# Reshaping a nanobody against UPF0102 protein KDE34_10815

A tryptophan, set on a strand just beyond a glutamate-rich loop, marks the binding site on UPF0102 protein KDE34_10815 from an Anaerolineales bacterium. The binder is a 113-residue nanobody, numbered sequentially along its chain rather than by an antibody convention. All structures and effects described here come from computation, not experiment.

Target sequence: MAERRQLGQWGERYAAQMLAGKGYRLLAQNWRCPAGEMDLIMQDGDALVFVEVKTRRGGWPGSPESALTEAKVTRLFAIVEHYLLQHDLSEECEWRVDAVAVELAADGTLRRCQHWPALSLDG

Starting nanobody: DVQLVESGGGLVQPGGSLRLSCAASESIFRGGPMAWYRQGPGEQRELVAVIARSRYALYADSVKGRFTISRDNAKNMVYLLMSNLRPEDTAVYYCNRLDFEPWGQGTQVTVSS

Modelled complex:
């Protein structure tokens, strides 16, 4: 639906601005490759940061962050590998995966924006 | 020919350390991220650590800060350095590529006083 796509795009832009306020530099948004898509790719000092952004109106039924399945880890690492190769970056390049949750109230006002740097397998 | 050979397990006291090794055939090693799993008595096999070709690693919360996964891409070797071991770390440890079968024999780690 166009409304959900626009909400997701707004959330991604908001997350990019929030991370920029923490000193991260935006390298790419909605970056696509054969393995999938990454919402944001940022630079934090010497590290590349691959960011997944979730945006939701209303509440979350539980934690917005969920455990990483084996299939999701395989896909995420494949996306990163494509990015490093396409940009001629060393396989020894420092990188990590972060998550950002953007929660809006029913009336559209920002309720919460939370950042989880360096995800673990448990979420 | 597909091979996964785990080694380095043993009996250790709580607080002790062990270093596990895994030799993998090139086809397994190149096919995706490598990982260590463990299976305690009567339990399902669980993922404890994953490492990308670029050596970026992810850990289960239960082992984060105590275990270190590493890889030697030239030798097709994966390692697990386990520190500050606890009785709940007792399990058979397996290495593998994520989402892959078959499995090796595993290596037993027993943490007991």
């Amino acid at each position: 639906m166009a409304e959900r796509r626009q909400l997701g795009q707004w959330g991604e832009r908001y997350a990019a601005q929030m991370l920029a306020g923490k000193g991260y530099r935006l390298l790419a948004q909605n970056w696509r490759c054969p393995a999938g898509e990454m919402d944001l790719i940022m630079q934090d000092g010497d590290a590349l940061v691959f960011v997944e952004v979730k945006t939701r109106r209303g509440g979350w039924p539980g934690s917005p962050e969920s455990a990483l399945t084996e299939a999701k880890v395989t896909r995420l690492f494949a996306i990163v590998e494509h990015y490093l190769l396409q940009h001629d970056l060393s396989e020894e390049c420092e990188w990590r995966v972060d998550a950002v949750a953007v929660e809006l109230a029913a009336d559209g006002t920002l309720r919460r924006c939370q950042h989880w740097p360096a995800l673990s397998l448990d979420g | 020919d597909v091979q996964l050979v785990e080694s380095g397990g043993g009996l250790v006291q709580p607080g002790g350390s062990l270093r596990l090794s895994c030799a993998a055939s090139e086809s397994i090693f190149r096919g995706g991220p490598m990982a260590w799993y463990r299976q305690g008595p009567g339990e399902q096999r669980e993922l404890v650590a994953v490492i990308a070709r670029s050596r970026y690693a992810l850990y289960a919360d239960s082992v984060k800060g105590r275990f270190t996964i590493s890889r030697d891409n030239a030798k097709n070797m994966v390692y697990l350095l386990m520190s500050n071991l606890r009785p709940e770390d007792t399990a058979v440890y397996y290495c593998n590529r994520l989402d892959f079968e078959p499995w090796g024999q595993g290596t037993q780690v027993t943490v007991s006083s």

In the starting design, the binder's CDR2 lies across target F77, W95 and L121, while CDR3 meets a target helix at E70 and V73. Each candidate makes one swap in the working design, the best design so far.

## A52R

Binder A52, in CDR2, rests against target F77. Carrying A52R, the nanobody is predicted to bind far more weakly than the starting design. No reliable pose emerges, which suggests that the space beside the aromatic ring cannot accommodate a long, charged side chain.

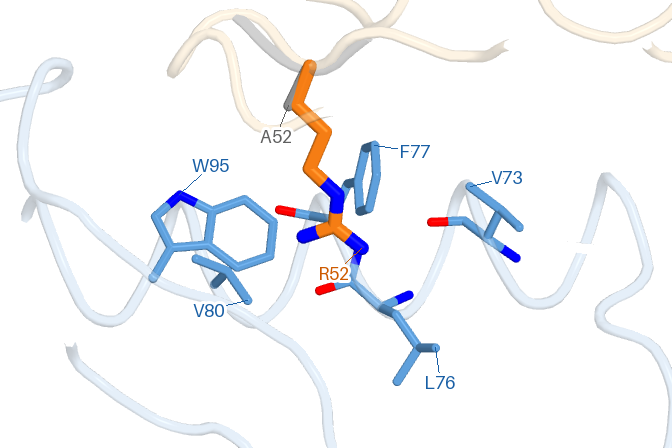
A52R, laid onto the earlier design's pose, with the old side chain gray, the new one orange and target residues, including F77 and W95, blue. Each close-up shows one of several predicted models, with close polar atoms joined by dashes; the text follows the consensus of the predictions, so the two can differ.

## V50W

Binder V50, also in CDR2, touches target L121. In the model, V50W looks like a large step backward. The nanobody cannot be placed with confidence; tryptophan preserves hydrophobicity but is probably too bulky here.

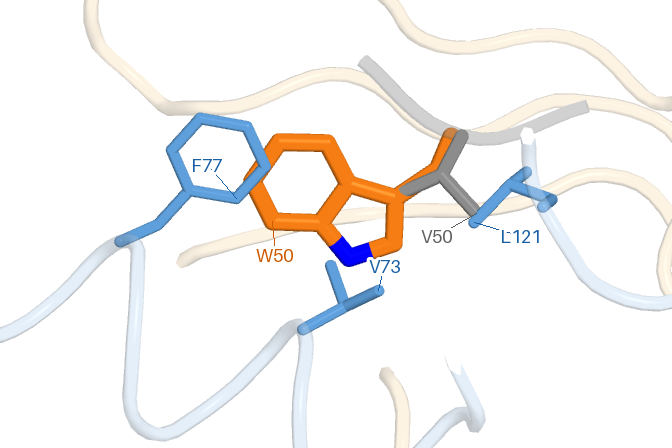
V50W beside target V73, F77 and L121.

## S54K

Binder S54, in CDR2, touches target E91 and hydrogen-bonds to W95. With S54K, predicted binding drops. Lysine still meets E91 but loses the hydrogen bond, and binder R55 loses its salt bridge to target E92. Binder Y56 gains a bond to the target C93 backbone while leaving F77 and R96. The longer side chain appears to unsettle its neighbors despite its complementary charge.

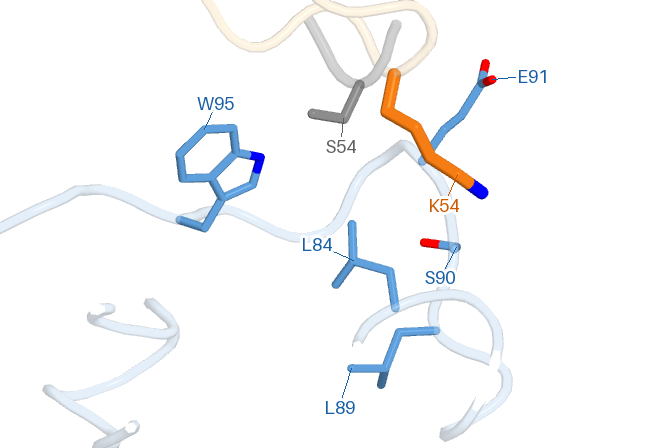
S54K near target L89, E91 and W95.

## L98W

Binder L98, in CDR3, lies against target E70 and V73. Adding L98W is expected to make binding much weaker. No dependable pose results, possibly because the broad indole ring cannot fit against the helix.

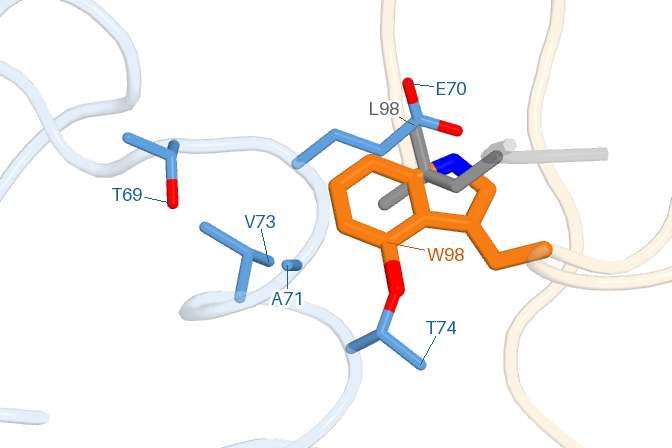
L98W facing target E70, V73 and T74.

## L98Y

The next candidate puts tyrosine in place of the same leucine, beside target E70 and V73. Carrying L98Y, the nanobody is predicted to be a far weaker binder. Its placement is again uncertain, suggesting that this patch suits a branched aliphatic side chain better than a ring.

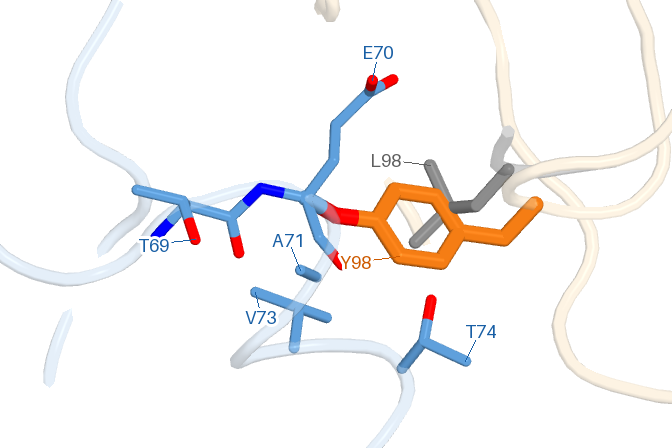
L98Y alongside target residues T69 to A71, V73 and T74.

## D99G

Binder D99, in CDR3, hydrogen-bonds through its backbone to target E70, with the two acidic side chains close together. The D99G candidate looks like an improvement in the model and becomes the working design.

Glycine only grazes E70. New contacts join binder L47 to target E70, binder A52 to target W95, and binder L58 to target L119. Binder D61 also parts from target D122, ending another acidic pairing. Relief of charge repulsion plausibly outweighs the lost hydrogen bonds, although glycine's flexibility may contribute.

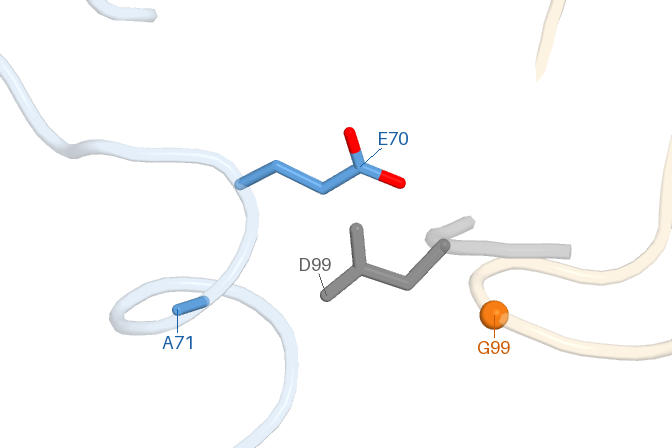
D99G next to target E70 and A71.

## Y56V

Binder Y56, in CDR2, contacts target F77, W95 and R96 and hydrogen-bonds to the V97 backbone. With Y56V, modelled binding falls below that of the working design. Valine retains only W95, which binder A52 and S54 no longer lean on, and binder R53 loses its salt bridge to target E91. Valine probably lacks the reach to span helix and strand, and it has no hydroxyl.

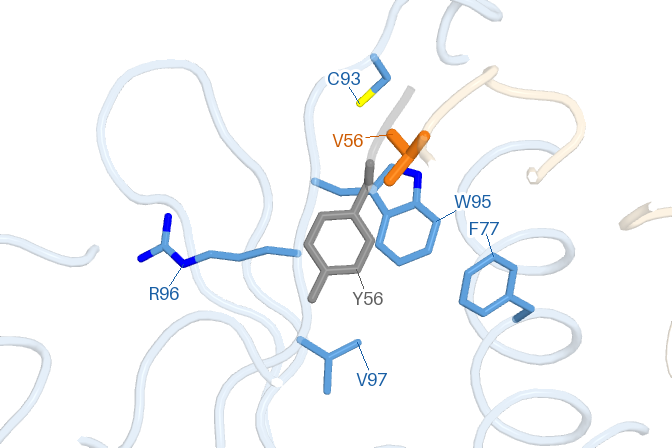
Y56V among target F77, W95, R96 and V97.

## S54R

In the working design, binder S54 touches target E92 and W95 and hydrogen-bonds to the latter. Adding S54R is expected to weaken binding greatly. Arginine finds no stable partner; binder Y56 loses target F77, and binder L58 loses target V73 and L119. As with lysine, length seems to cost more than positive charge can recover.

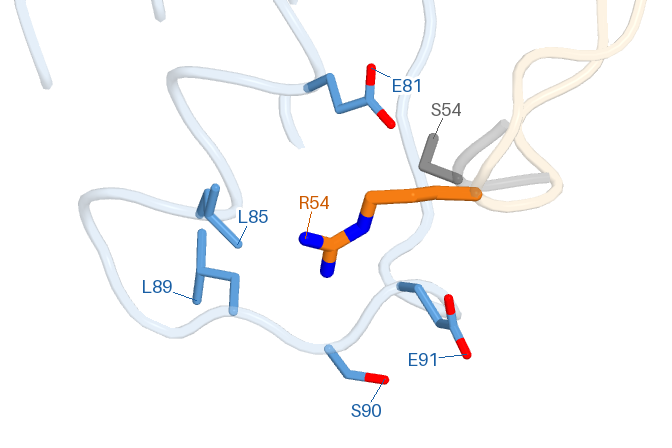
S54R near target E81, L85 and E91, with the old binder laid onto the new pose.

## R53P

Binder R53, in CDR2, forms a salt bridge with target E91. Carrying R53P, the nanobody is predicted to bind more weakly. Proline touches E91 and E92 but cannot pair charges, and packing is lost between binder V50, S54 and Y56 and target L121, W95 and F77, respectively. Both the missing charge and a constrained backbone may be responsible.

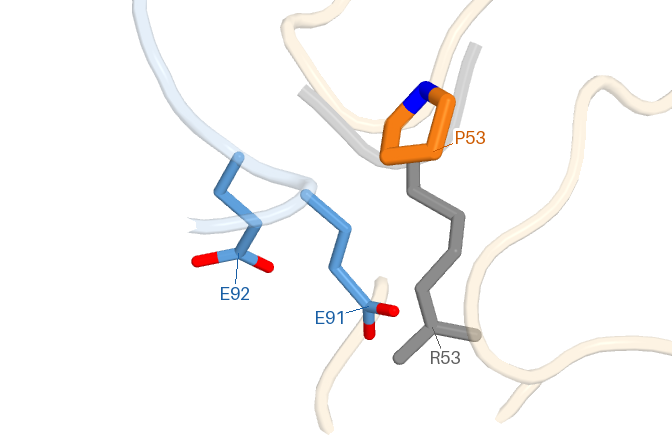
R53P beside target E91 and E92.

## L58Y

Binder L58, in CDR2, nestles among target V73, F77, L119 and L121. As modelled, L58Y looks like a major setback. No trustworthy pose is found; a larger ring with a polar tip is probably a poor match for this hydrophobic cluster.

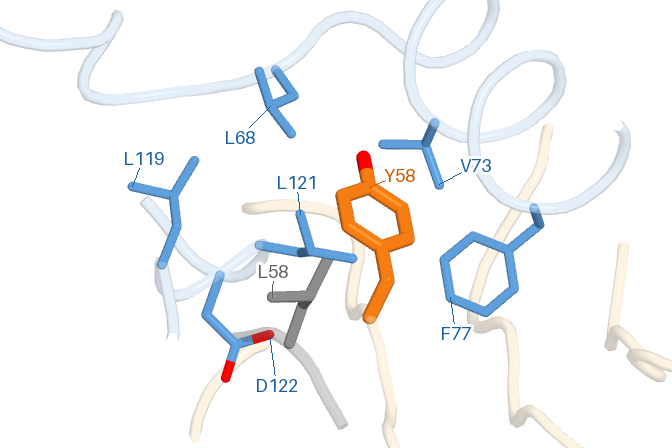
L58Y among target V73, F77, L119 and L121.

## L58F

Phenylalanine offers the same target cluster a ring without the hydroxyl. With L58F, predicted binding drops sharply. The pose remains unresolved, so the difficulty with tyrosine likely extends beyond polarity to size and shape.

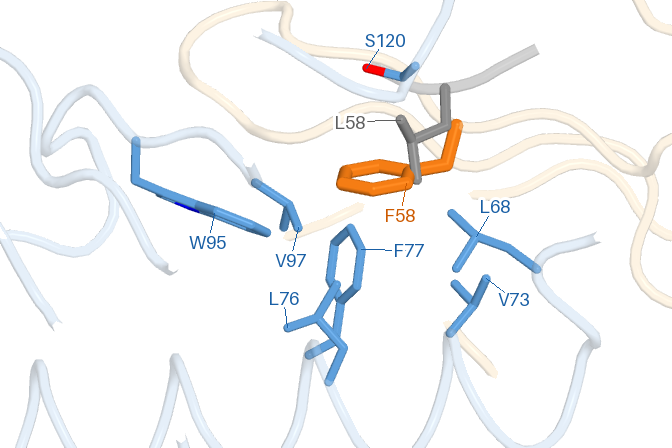
L58F near target V73, L76, F77 and W95.

## L58E

This candidate places an acid where binder L58 meets those nonpolar target residues. Adding L58E is expected to make binding weaker. The pose shifts, and glutamate forms a salt bridge with target K72. Some packing is gained elsewhere, but binder L47 and V50 leave target L121, and binder Y56 loses its bond to the target V97 backbone. The new charge pair apparently cannot replace leucine's hydrophobic fit.

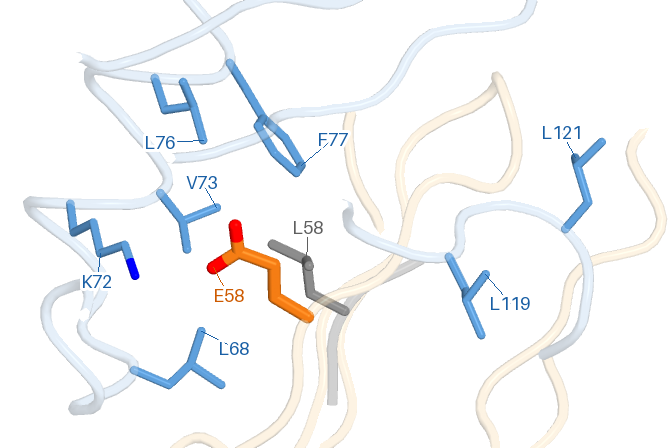
L58E with target K72, V73, F77 and L121.

## Y56E

Glutamate now replaces binder Y56, which spans target F77 and the strand from W95 to V97. Carrying Y56E, the nanobody is predicted to be a weaker binder. Glutamate touches target E94 and W95 but loses F77, R96 and the backbone bond, while binder L58 slips from target V73 and L119. An acid probably substitutes poorly for a ring on this aromatic surface edged with glutamates.

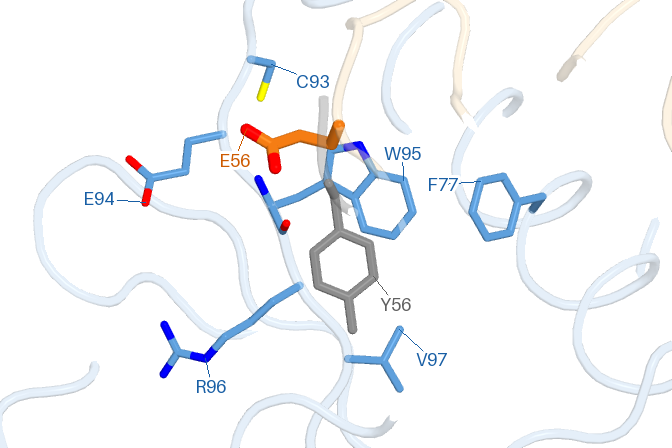
Y56E beside target F77, E94, W95 and V97.

## L98H

In the working design, binder L98 rests on target E70. The L98H candidate looks considerably worse in the model. It has no convincing pose, and because histidine is smaller than tyrosine or tryptophan, ring shape or polarity may matter as well as bulk.

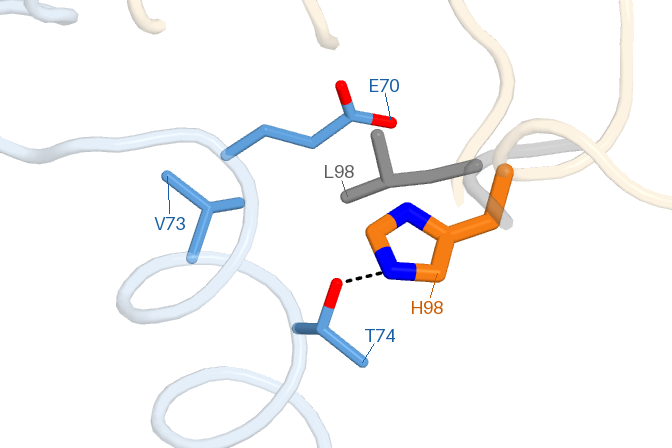
L98H opposite target E70, V73 and T74.

## Y56R

Arginine takes the place of binder Y56 against target F77, W95 and R96. With Y56R, computed binding falls steeply. No reliable arrangement emerges. Losing the aromatic ring is a likely cost, as with valine and glutamate, and repulsion from target R96 could add to it.

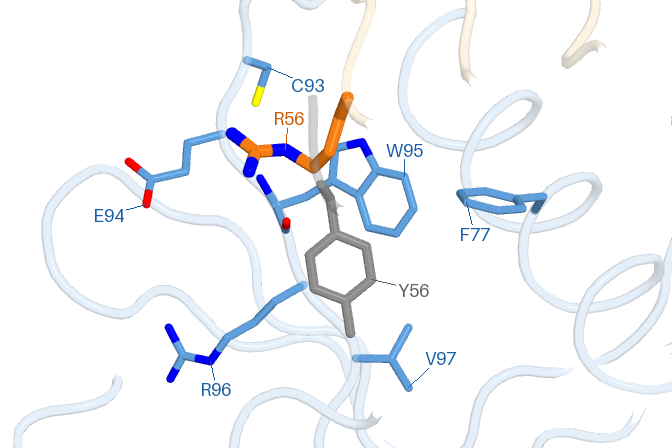
Y56R near target F77, W95 and R96.

## G32A

Binder G32, in CDR1, only brushes target E81. Adding G32A is expected to weaken binding. Alanine makes no persistent contact with the target, and the contacts alone do not explain the decline.

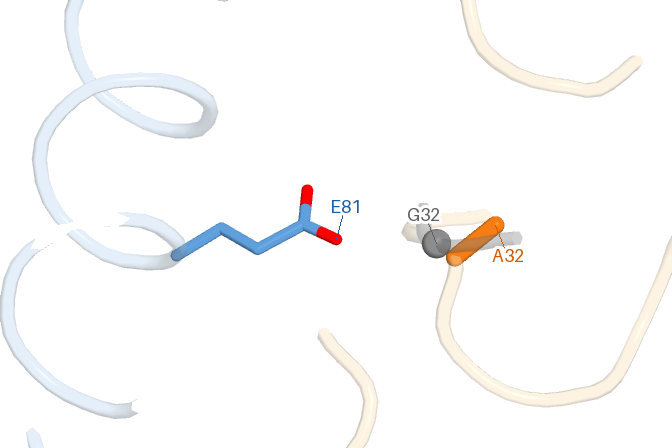
G32A with target E81.

## S54N

Asparagine replaces binder S54, which touches target E92 and hydrogen-bonds to W95. Carrying S54N, the nanobody is predicted to bind more strongly, and the swap joins D99G in the working design.

Asparagine keeps the packing against target E92 and W95 and hydrogen-bonds to the backbones of C93 and W95. Binder Y56 now also leans on target V97, and binder L98 on target V73. A short amide, able to both donate and accept hydrogen bonds, seems to reach the target backbone without displacing its neighbors.

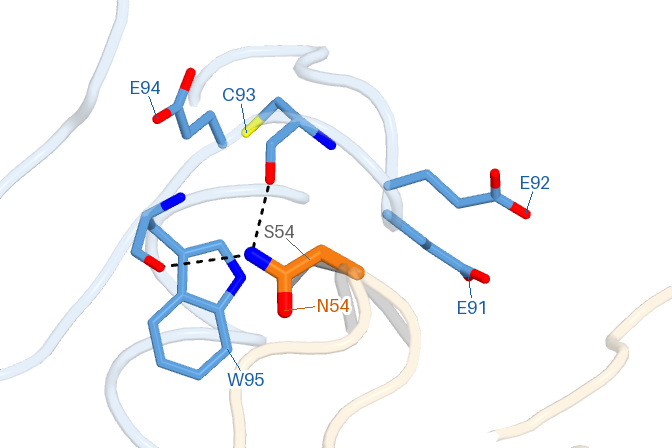
S54N along target residues E91 to W95.

## N54Q

Glutamine lengthens binder N54, the partner of the target C93 and W95 backbones, by one methylene. In the model, N54Q looks like a large step backward. The amide instead hydrogen-bonds to target E81 and touches L84 and E91. Binder Y56 loses its packing on target V97, and binder K64 and N73 lose their bonds to target S120 and E92. Since the functional group is unchanged, reach is the likely cause.

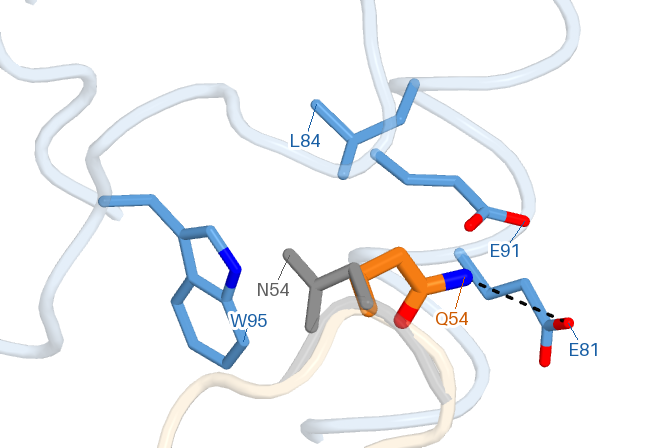
N54Q near target E81, L84, E91 and W95, with the old binder laid onto the new pose.

## The final design and what the target favors

The best design is S54N+D99G. It is predicted to bind far better than the starting nanobody, with moderate confidence in the modelled interface.

Final nanobody: DVQLVESGGGLVQPGGSLRLSCAASESIFRGGPMAWYRQGPGEQRELVAVIARNRYALYADSVKGRFTISRDNAKNMVYLLMSNLRPEDTAVYYCNRLGFEPWGQGTQVTVSS

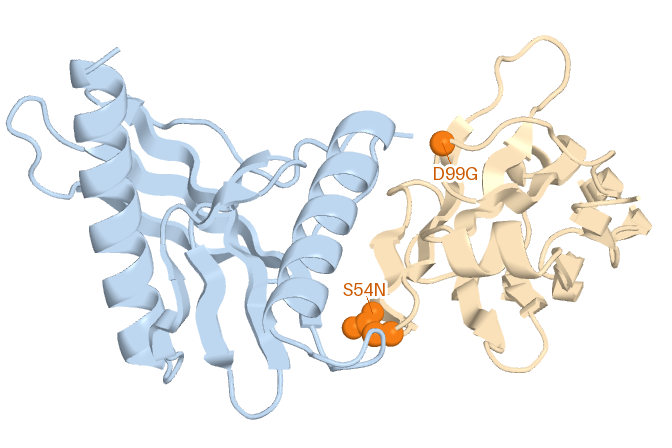
The whole final complex, with the target pale blue, the binder pale orange and the side chains changed by S54N+D99G as orange spheres.

The predictions favor a binder whose CDR2 fits closely over the hydrophobic surface formed by target V73, F77, W95, L119 and L121. On the binder, that means compact nonpolar residues at 50 and 52, leucine at 58, and tyrosine at 56 to combine aromatic packing with a bond to the target backbone. Toward the target's acidic loop, they favor arginine at binder position 53, paired with target E91, and a short hydrogen-bonding side chain at 54, where asparagine is the best of those tried. In CDR3, they favor leucine at 98 against the helix and glycine over aspartate at 99, beside target E70.

The swaps to avoid, by the same predictions, are rings at binder positions 50, 58 and 98, long side chains at 52 and 54, charges at 56 and 58, valine at 56, proline at 53 and alanine at 32. This surface appears to reward side chains of matching length and shape, together with relief of charge repulsion, more than added bulk or charge.